A TIGR02444 family protein and a nanobody: which edits suit an arginine-centred helical site

The residue to look at first on this target is an arginine. It sits on a helix in the middle of the binding site, carries a full positive charge, and has a long side chain that a binder can both pack against and pair with acids. The target is a TIGR02444 family protein from Marinagarivorans algicola, and the binder is a nanobody. Structures and binding effects alike are computed here, not measured, so experiments could well disagree.

Target: MKLWPFCERFYSRKPVEALCLQLQDNHNIYVGLVIWLCWHAAYGRFLNEATFAIAKREFLGADHGMIEQLRSVRKILKSSALADGAAIKSHILAAEILLEKAILERLESYIQLQELTPDSAAFGLLDYLRQHQVPEADRSAQFLYANALACITQ
Starting binder: QVQLQESGGGLVQAGGSLRLSCAASGSFSRGNVMGWYRQAPGKQRELLASIIFGRITIYADSVKDRFTISRDNAKNTVYLQINSLKPEDTAVYYCNSIQFLGDGEEEEYWGQGTQVTVSS

Co-folded model of the target and the binder:
């Protein structure tokens, strides 16, 4: 399964979405990187820290900044008296989703998987969560990985 | 509905190795996550290693290079190989199982623990 179809299945699970938003809002975690780490792990692919650092840099590039700007516009529209404000908000949300898709697909194509390492040198979801001092990161990693595996067996 | 039985603990000299076993019985769901934790006196219980559906492994940074989790599906047994043991590895080691039920609920089961004591 390619990354975007996996993202759609994985993130459609309400408990997964809820945890990802909590991590994003409270611990400065980028949900796209969580999904990408889960996707690789579910397919038995191991990353090293250097590969993750490249992926994080590519994900946090200028295109991610555009998503943040679109979200800001959507927030302004919530309180706006503009005619068709709900329709405009819906189109902005659709544009955000398309941009998220494009970023993830570019991330999928730019990362060299041939540098993957055995488990003992691996960098995974737990490592990322702990870098951001997420409380109970072990339980969150267990939960997200279990849901990731469920997505590829359905 | 899951019952866990640890074995393989004991007294070992520093630099030695042990293999801990956790025999699991009862019903397993597709959300089955097996893990090894430890708790030293006066410290919080910490995750050492976890194996999810026998496919994804997680390790704590403190043990990544010395500990290995594995599963024997035929025996419904999860193992923790603990190598290059140090006195600070002295703790009660617990097997854990988590079943994530898909609606956001979870069921968690613990073994009774097995003592590992590392002498200098």
């Amino acid at each position: 399964m390619k990354l975007w179809p996996f993202c759609e299945r994985f993130y459609s699970r309400k408990p997964v979405e809820a945890l990802c938003l909590q991590l994003q809002d409270n611990h400065n975690i980028y949900v796209g990187l969580v999904i990408w780490l889960c996707w690789h792990a579910a397919y038995g692919r191991f990353l090293n820290e250097a590969t993750f650092a490249i992926a994080k840099r590519e994900f946090l590039g200028a295109d991610h900044g555009m998503i943040e700007q679109l979200r800001s516009v959507r927030k302004i529209l919530k309180s706006s008296a503009l005619a068709d404000g709900a329709a405009i908000k819906s189109h902005i949300l659709a544009a955000e989703i398309l941009l998220e898709k494009a970023i993830l697909e570019r991330l999928e194509s730019y990362i060299q998987l041939q540098e993957l390492t055995p488990d003992s040198a691996a960098f995974g979801l737990l490592d990322y969560l702990r870098q951001h001092q997420v409380p109970e990161a072990d339980r969150s990693a267990q939960f997200l990985y279990a849901n990731a595996l469920a997505c590829i067996t359905q | 509905q899951v019952q866990l039985q640890e074995s393989g603990g004991g007294l070992v000299q520093a630099g030695g190795s042990l293999r801990l076993s956790c025999a699991a019985s009862g019903s397993f769901s597709r959300g089955n996550v097996m893990g090894w934790y430890r708790q030293a006196p006066g410290k919080q219980r910490e995750l050492l290693a976890s194996i999810i559906f026998g496919r994804i492994t997680i390790y704590a940074d403190s043990v990544k290079d010395r500990f290995t989790i594995s599963r024997d599906n035929a025996k419904n047994t999860v193992y923790l190989q603990i190598n290059s043991l140090k006195p600070e590895d002295t703790a009660v080691y617990y097997c854990n199982s988590i079943q994530f039920l898909g609606d956001g609920e979870e069921e968690e089961y613990w073994g009774q623990g097995t003592q590992v004591t590392v002498s200098s």

Residues are numbered sequentially along each chain as shown, not by an antibody scheme. The arginine is the target's R139. In the starting model, four residues of the binder's CDR3 loop meet it: I98 and F100 pack against it, while E106 and E108 form salt bridges with it. One helical turn along is the target's Q142, which hydrogen-bonds with the binder's S50 and Y37. Beyond that lies a greasier patch, Y145, A146 and L149, covered by I52, F53 and I56 from CDR2. At the edge, the binder's T57 hydrogen-bonds to D119, and K64 forms a salt bridge with D127. The starting binder is the first running best.

The first candidate is I98D, in CDR3. This variant is predicted to engage the target far less strongly than the running best does. I98 packs on the target's R139; with aspartate there, the model finds no dependable placement for the binder. An acid facing an arginine sounds attractive, but the likely problem is that a small charged group can't replace the nonpolar packing. The running best is unchanged.

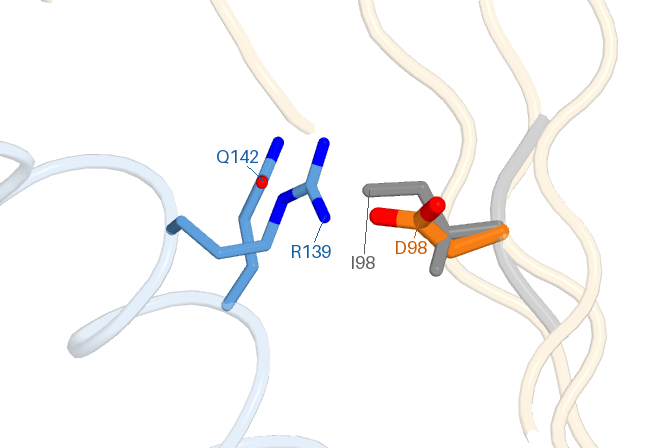
I98D, with the old side chain in gray, the new one in orange and target residues R139 and Q142 in blue, the variant laid onto the earlier design's pose. Throughout, dashed lines are the polar contacts of just the one model drawn; a bond that most other predictions lack is treated as absent in the text.

Next is a pair, T57Y in CDR2 and E108M in CDR3. Assuming the binder acquires both, the complex is predicted to be less stable. T57 loses its hydrogen bond to the target's D119, and E108 loses its salt bridge with R139; neither replacement makes a steady contact. The binder's D61 picks up a salt bridge with the target's R130, which evidently doesn't compensate. Losing two polar contacts is a plausible cause, but the pair can't be split. Neither edit is kept.

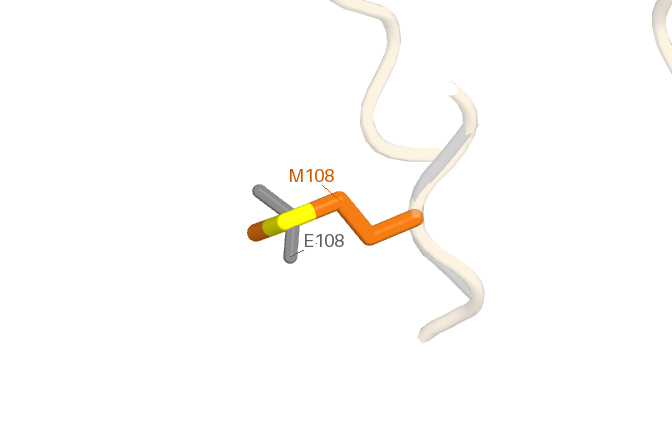
E108M, with the old binder laid onto the new pose and no target residue close enough to be drawn.

I56L, in CDR2, is a swap between two greasy side chains of equal size. The interaction between the target and this variant is predicted to be more or less unaffected. L56 keeps the contacts I56 has with the target's A41, Y145 and L149 and adds F46, while the binder's S50 loses some packing on Q142. Similar size and greasiness probably explain the tie. Isoleucine stays in the running best.

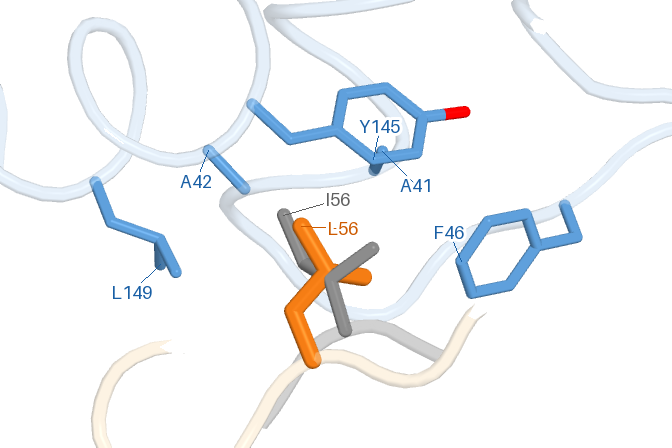
I56L, shown with target residues A41, A42, F46, Y145 and L149.

G104F puts an aromatic ring in CDR3 where there is no side chain at all. Summary for G104F: a predicted improvement. The glycine only grazes the target's P15, whereas F104 packs on K14, P15 and A18, a part of the target the binder otherwise hardly uses. The binder's I58 gives up its contact with L126 in exchange. The added nonpolar surface is the likely reason for the gain. G104F is carried forward into the running best.

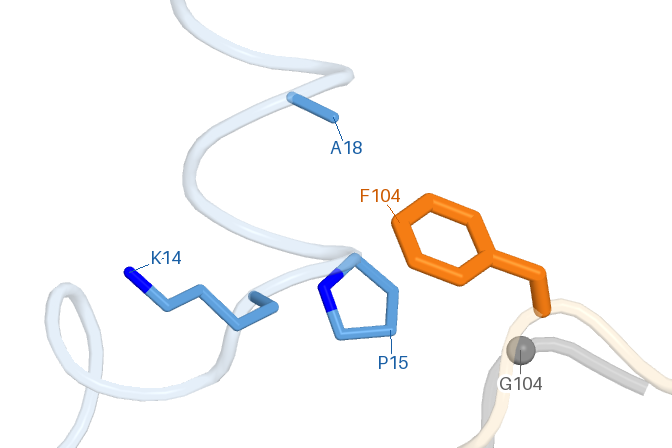
G104F, shown with target residues K14, P15 and A18.

F53K, in CDR2, replaces a ring with a long, positively charged chain. If the binder is given this edit, it will likely bind the target about as well as before, according to the model. F53 packs on the target's A146, L149 and A150; K53 keeps only L149, while I58 regains L126. The chain of lysine is still partly nonpolar, which may be why the swap costs so little. F53 stays for now.

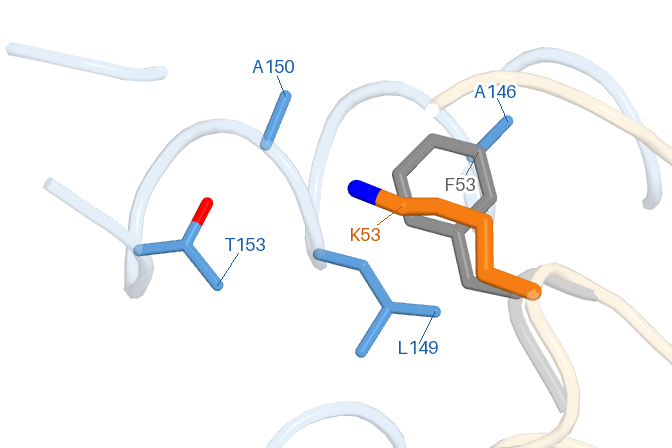
F53K, shown with target residues A146, L149, A150 and T153.

V33L, in CDR1, adds a single carbon to the side chain. This variant is predicted to engage the target far less strongly than the running best does. V33 packs on the target's Q142, and with leucine the model no longer settles on a trustworthy pose. The edit keeps the greasy character and changes only size and shape, so a tight fit at this spot is the natural inference. V33 stays.

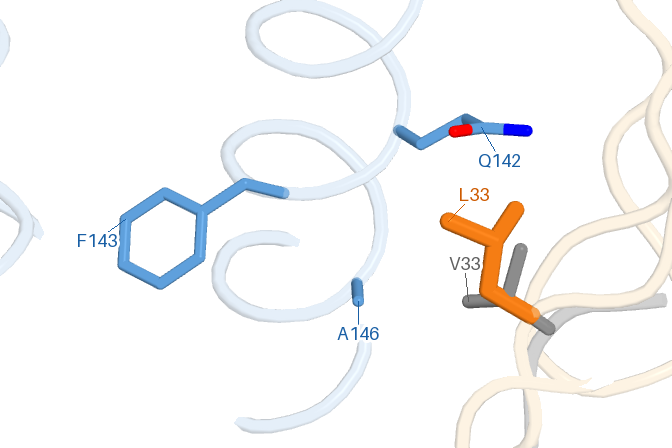
V33L, shown with target residues Q142, F143 and A146, the variant laid onto the earlier design's pose.

F100Q and F104A come together, both in CDR3. Assuming the binder acquires both, the complex is predicted to be far less stable, again without a reliable pose. F100 packs on the target's Q142, F143 and A146, and F104 on K14, P15 and A18, so two aromatic contacts are at stake. The starting binder holds its modelled pose with only glycine at 104, which makes F100Q the likelier culprit, though not a proven one. Both phenylalanines stay.

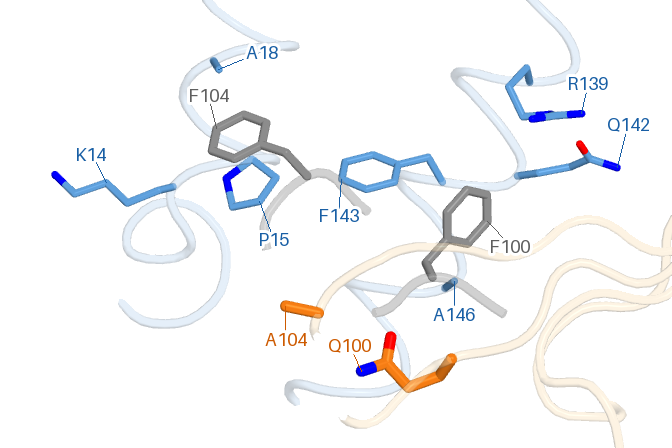
F100Q and F104A, shown with target residues K14, P15, A18, R139, Q142, F143 and A146, the variant laid onto the earlier design's pose.

R55G, in CDR2, is paired with F104G. The interaction between the target and this variant is predicted to suffer badly. R55 hydrogen-bonds to the backbone of the target's A42 and packs on L149; glycine can do neither through a side chain. F104G simply restores the starting residue, and the starting binder has a confident pose, so most of the damage probably traces to R55G. Neither edit is kept.

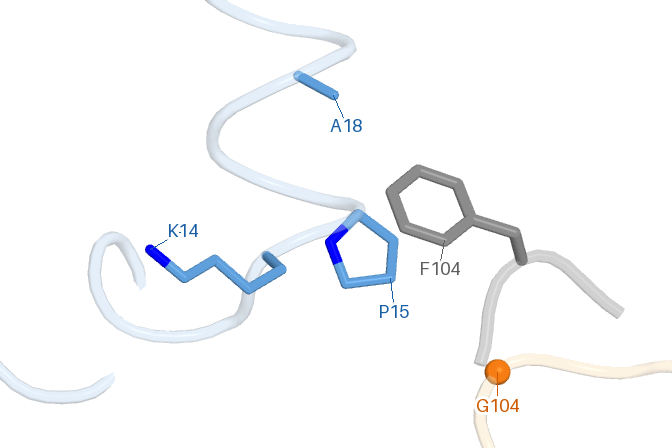
F104G, shown with target residues K14, P15 and A18, the variant laid onto the earlier design's pose.

S50L and I52M are neighbouring CDR2 edits. Summary for S50L with I52M: a large predicted setback, with no dependable pose. S50 both hydrogen-bonds to and packs on the target's Q142, and leucine cannot make that hydrogen bond. I52 packs on Y145, A146 and L149, where methionine is also nonpolar but longer and more flexible. The lost polar contact is a reasonable suspect, but the pair leaves the blame shared. S50 and I52 stay.

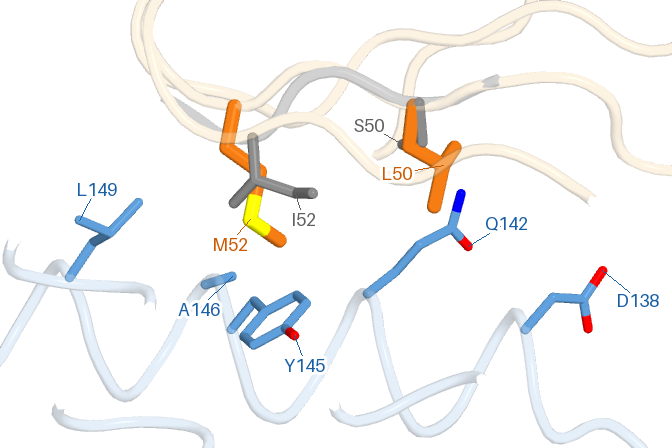
S50L and I52M, shown with target residues D138, Q142, Y145, A146 and L149, the variant laid onto the earlier design's pose.

Y59N, in CDR2, arrives with E106T, in CDR3. If the binder is given both, it will likely bind the target much worse, the model says. Here the pose survives, so the contacts can be read. Residue 59 just brushes the target's L126 before and after, while E106 loses its salt bridge with R139. I98 also stops packing on R139, and S50 and F100 stop packing on Q142. Losing the negative charge beside R139 is the most visible change, though Y59N may contribute. Neither edit is kept.

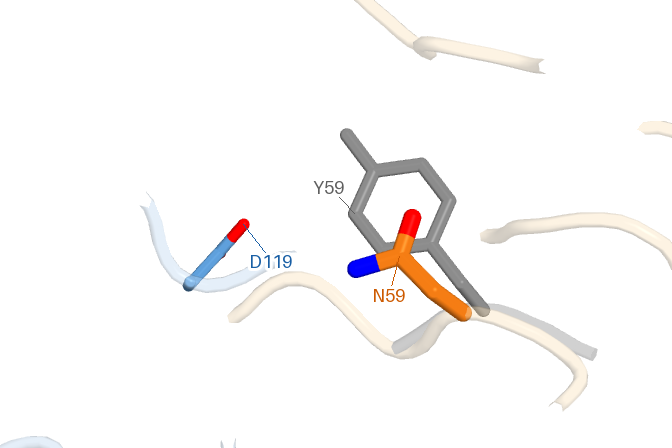
Y59N, shown with target residue D119.

S50N is combined with F104W. This variant is predicted to engage the target far less strongly than the running best does, and no reliable pose emerges. Asparagine is polar like serine but bulkier, so crowding against the target's Q142 is possible. Tryptophan is a larger aromatic than the F104 that packs on K14, P15 and A18, and it may not fit either. Nothing here separates the two. S50 and F104 stay.

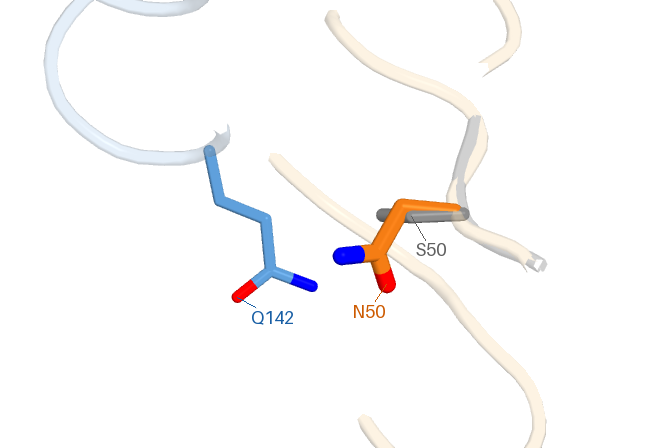
S50N, shown with target residue Q142, the variant laid onto the earlier design's pose.

I52V and F53K sit side by side in CDR2. Assuming the binder acquires both, the complex is predicted to be more stable. V52 keeps the target's Y145 and A146 but drops L149; K53 keeps L149 but drops A146 and A150. I56 gains A42, I58 gains L126, and F104 loses K14. That is no clear net gain, so the contacts don't really explain the result. F53K alone is about neutral, so I52V, or the combination, probably matters. Both edits are carried forward alongside G104F.

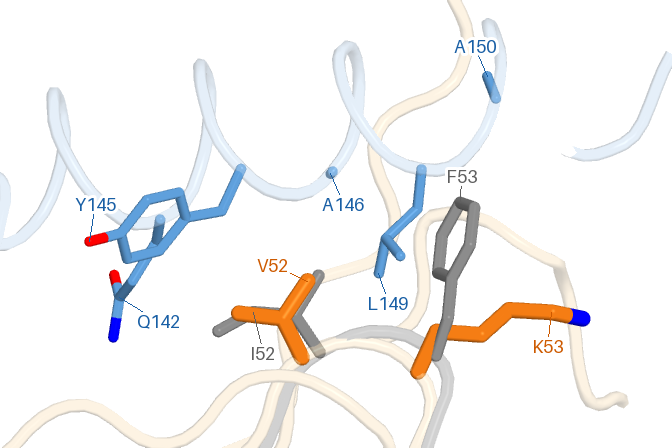
I52V and F53K, shown with target residues Q142, Y145, A146, L149 and A150.

R55W and Y59T are both in CDR2. The interaction between the target and this variant is predicted to suffer badly, with no trustworthy pose. R55 hydrogen-bonds to the backbone of the target's A42 and packs on L149; tryptophan is large and aromatic but lacks arginine's charge. Y59 packs on D119, and threonine is much smaller. The loss of R55 is a fair suspect, given what happens with R55G, but Y59T isn't cleared. Neither edit is kept.

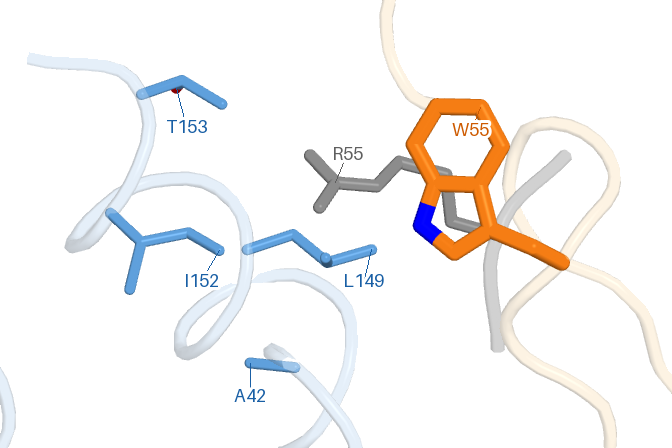
R55W, shown with target residues A42, L149, I152 and T153, the variant laid onto the earlier design's pose.

D103N and E106D are both in CDR3. Summary for D103N with E106D: a large predicted setback, and the pose is lost. D103 only grazes the target's P15, while E106 holds a salt bridge with R139. Aspartate keeps the charge of E106 on a shorter chain, so it may not reach R139 as well. D103N removes a charge from a residue with little contact, and this pair alone can't say which edit does the harm. D103 and E106 stay.

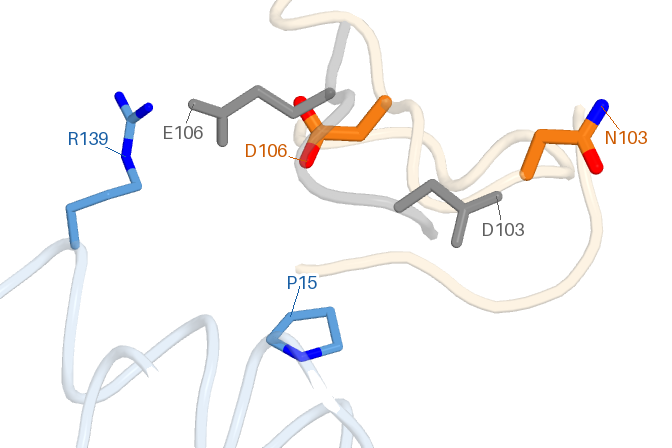
D103N and E106D, shown with target residues P15 and R139, the variant laid onto the earlier design's pose.

F28I and R30I are both in CDR1. If the binder is given them, it will likely bind the target much worse, on the model's reckoning. Neither F28 nor R30 has a steady contact with the target, so the interface offers no explanation. An effect on the loop itself is possible, but that is a guess. F28 and R30 stay.

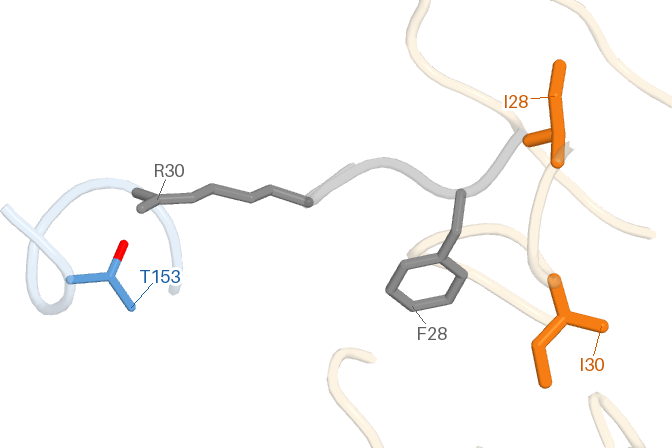
F28I and R30I, shown with target residue T153, the variant laid onto the earlier design's pose.

R30I comes back, this time with F104G. This variant is predicted to engage the target far less strongly than the running best does. F104 packs on the target's P15 and A18, and glycine gives that up. R30 still has no steady target contact, yet R30I again accompanies a lost pose. That makes it suspicious without isolating it. Neither edit is kept.

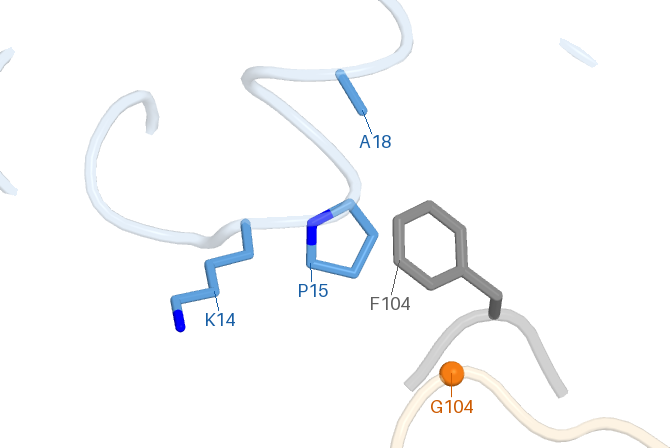
F104G, shown with target residues K14, P15 and A18, the variant laid onto the earlier design's pose.

D103N is now on its own. Assuming the binder acquires it, the complex is predicted to be far less stable, and no dependable pose is found. So this edit is enough to cause a collapse in the model without E106D. The two side chains are close in size, which points to the lost negative charge, but a residue that merely grazes P15 gives no contact-based reason why that charge matters so much. D103 stays.

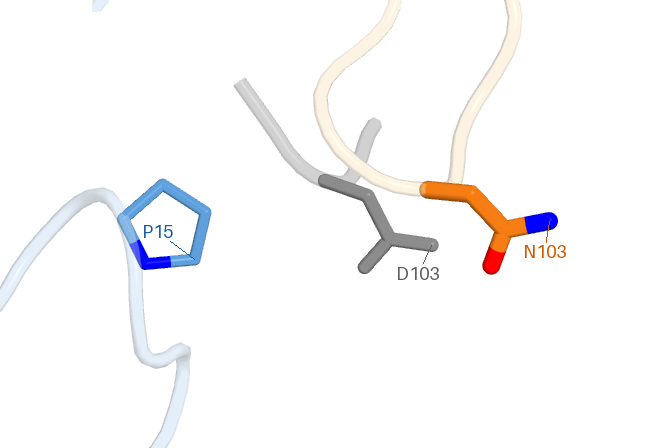
D103N, shown with target residue P15, the variant laid onto the earlier design's pose.

The best design overall is therefore the starting binder plus I52V, F53K and G104F, predicted to bind better than the start.

Final binder: QVQLQESGGGLVQAGGSLRLSCAASGSFSRGNVMGWYRQAPGKQRELLASIVKGRITIYADSVKDRFTISRDNAKNTVYLQINSLKPEDTAVYYCNSIQFLGDFEEEEYWGQGTQVTVSS

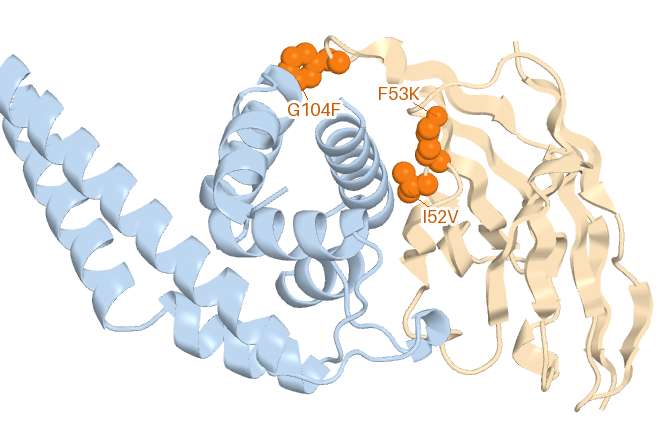
The whole final complex, with the target in pale blue, the binder in pale orange and the side chains that differ from the start as orange spheres.

So what does this target want from a binder? The predictions favor a CDR3 that surrounds the target's R139 with both grease and negative charge. Keep a nonpolar residue at 98 and, probably, an aromatic one at 100. Keep glutamates at 106 and 108: every edit there comes with a predicted loss, though always in company. Phenylalanine at 104 is a clear gain over glycine, reaching P15 and A18; tryptophan is unresolved. Leave D103 acidic, even though its contacts don't say why.

In CDR2, the predictions favor small, polar serine at 50 beside the target's Q142, since both leucine and asparagine turn up in failing pairs. Arginine at 55 looks important for reaching A42 and L149. Position 56 accepts isoleucine or leucine, and 53 tolerates phenylalanine or lysine. Valine at 52 does well alongside K53, but hasn't been tested alone. Threonine at 57 is worth keeping for its hydrogen bond to D119. In CDR1, valine at 33 seems to have no room to grow, and R30 is best left alone until it is tested by itself.

What to avoid is an acid at 98, extra bulk at 33, and the loss of negative charge around R139. One loose end is the binder's D61, which sits near the target's D127, a like charge. No edit here tests that position, so it remains an open question.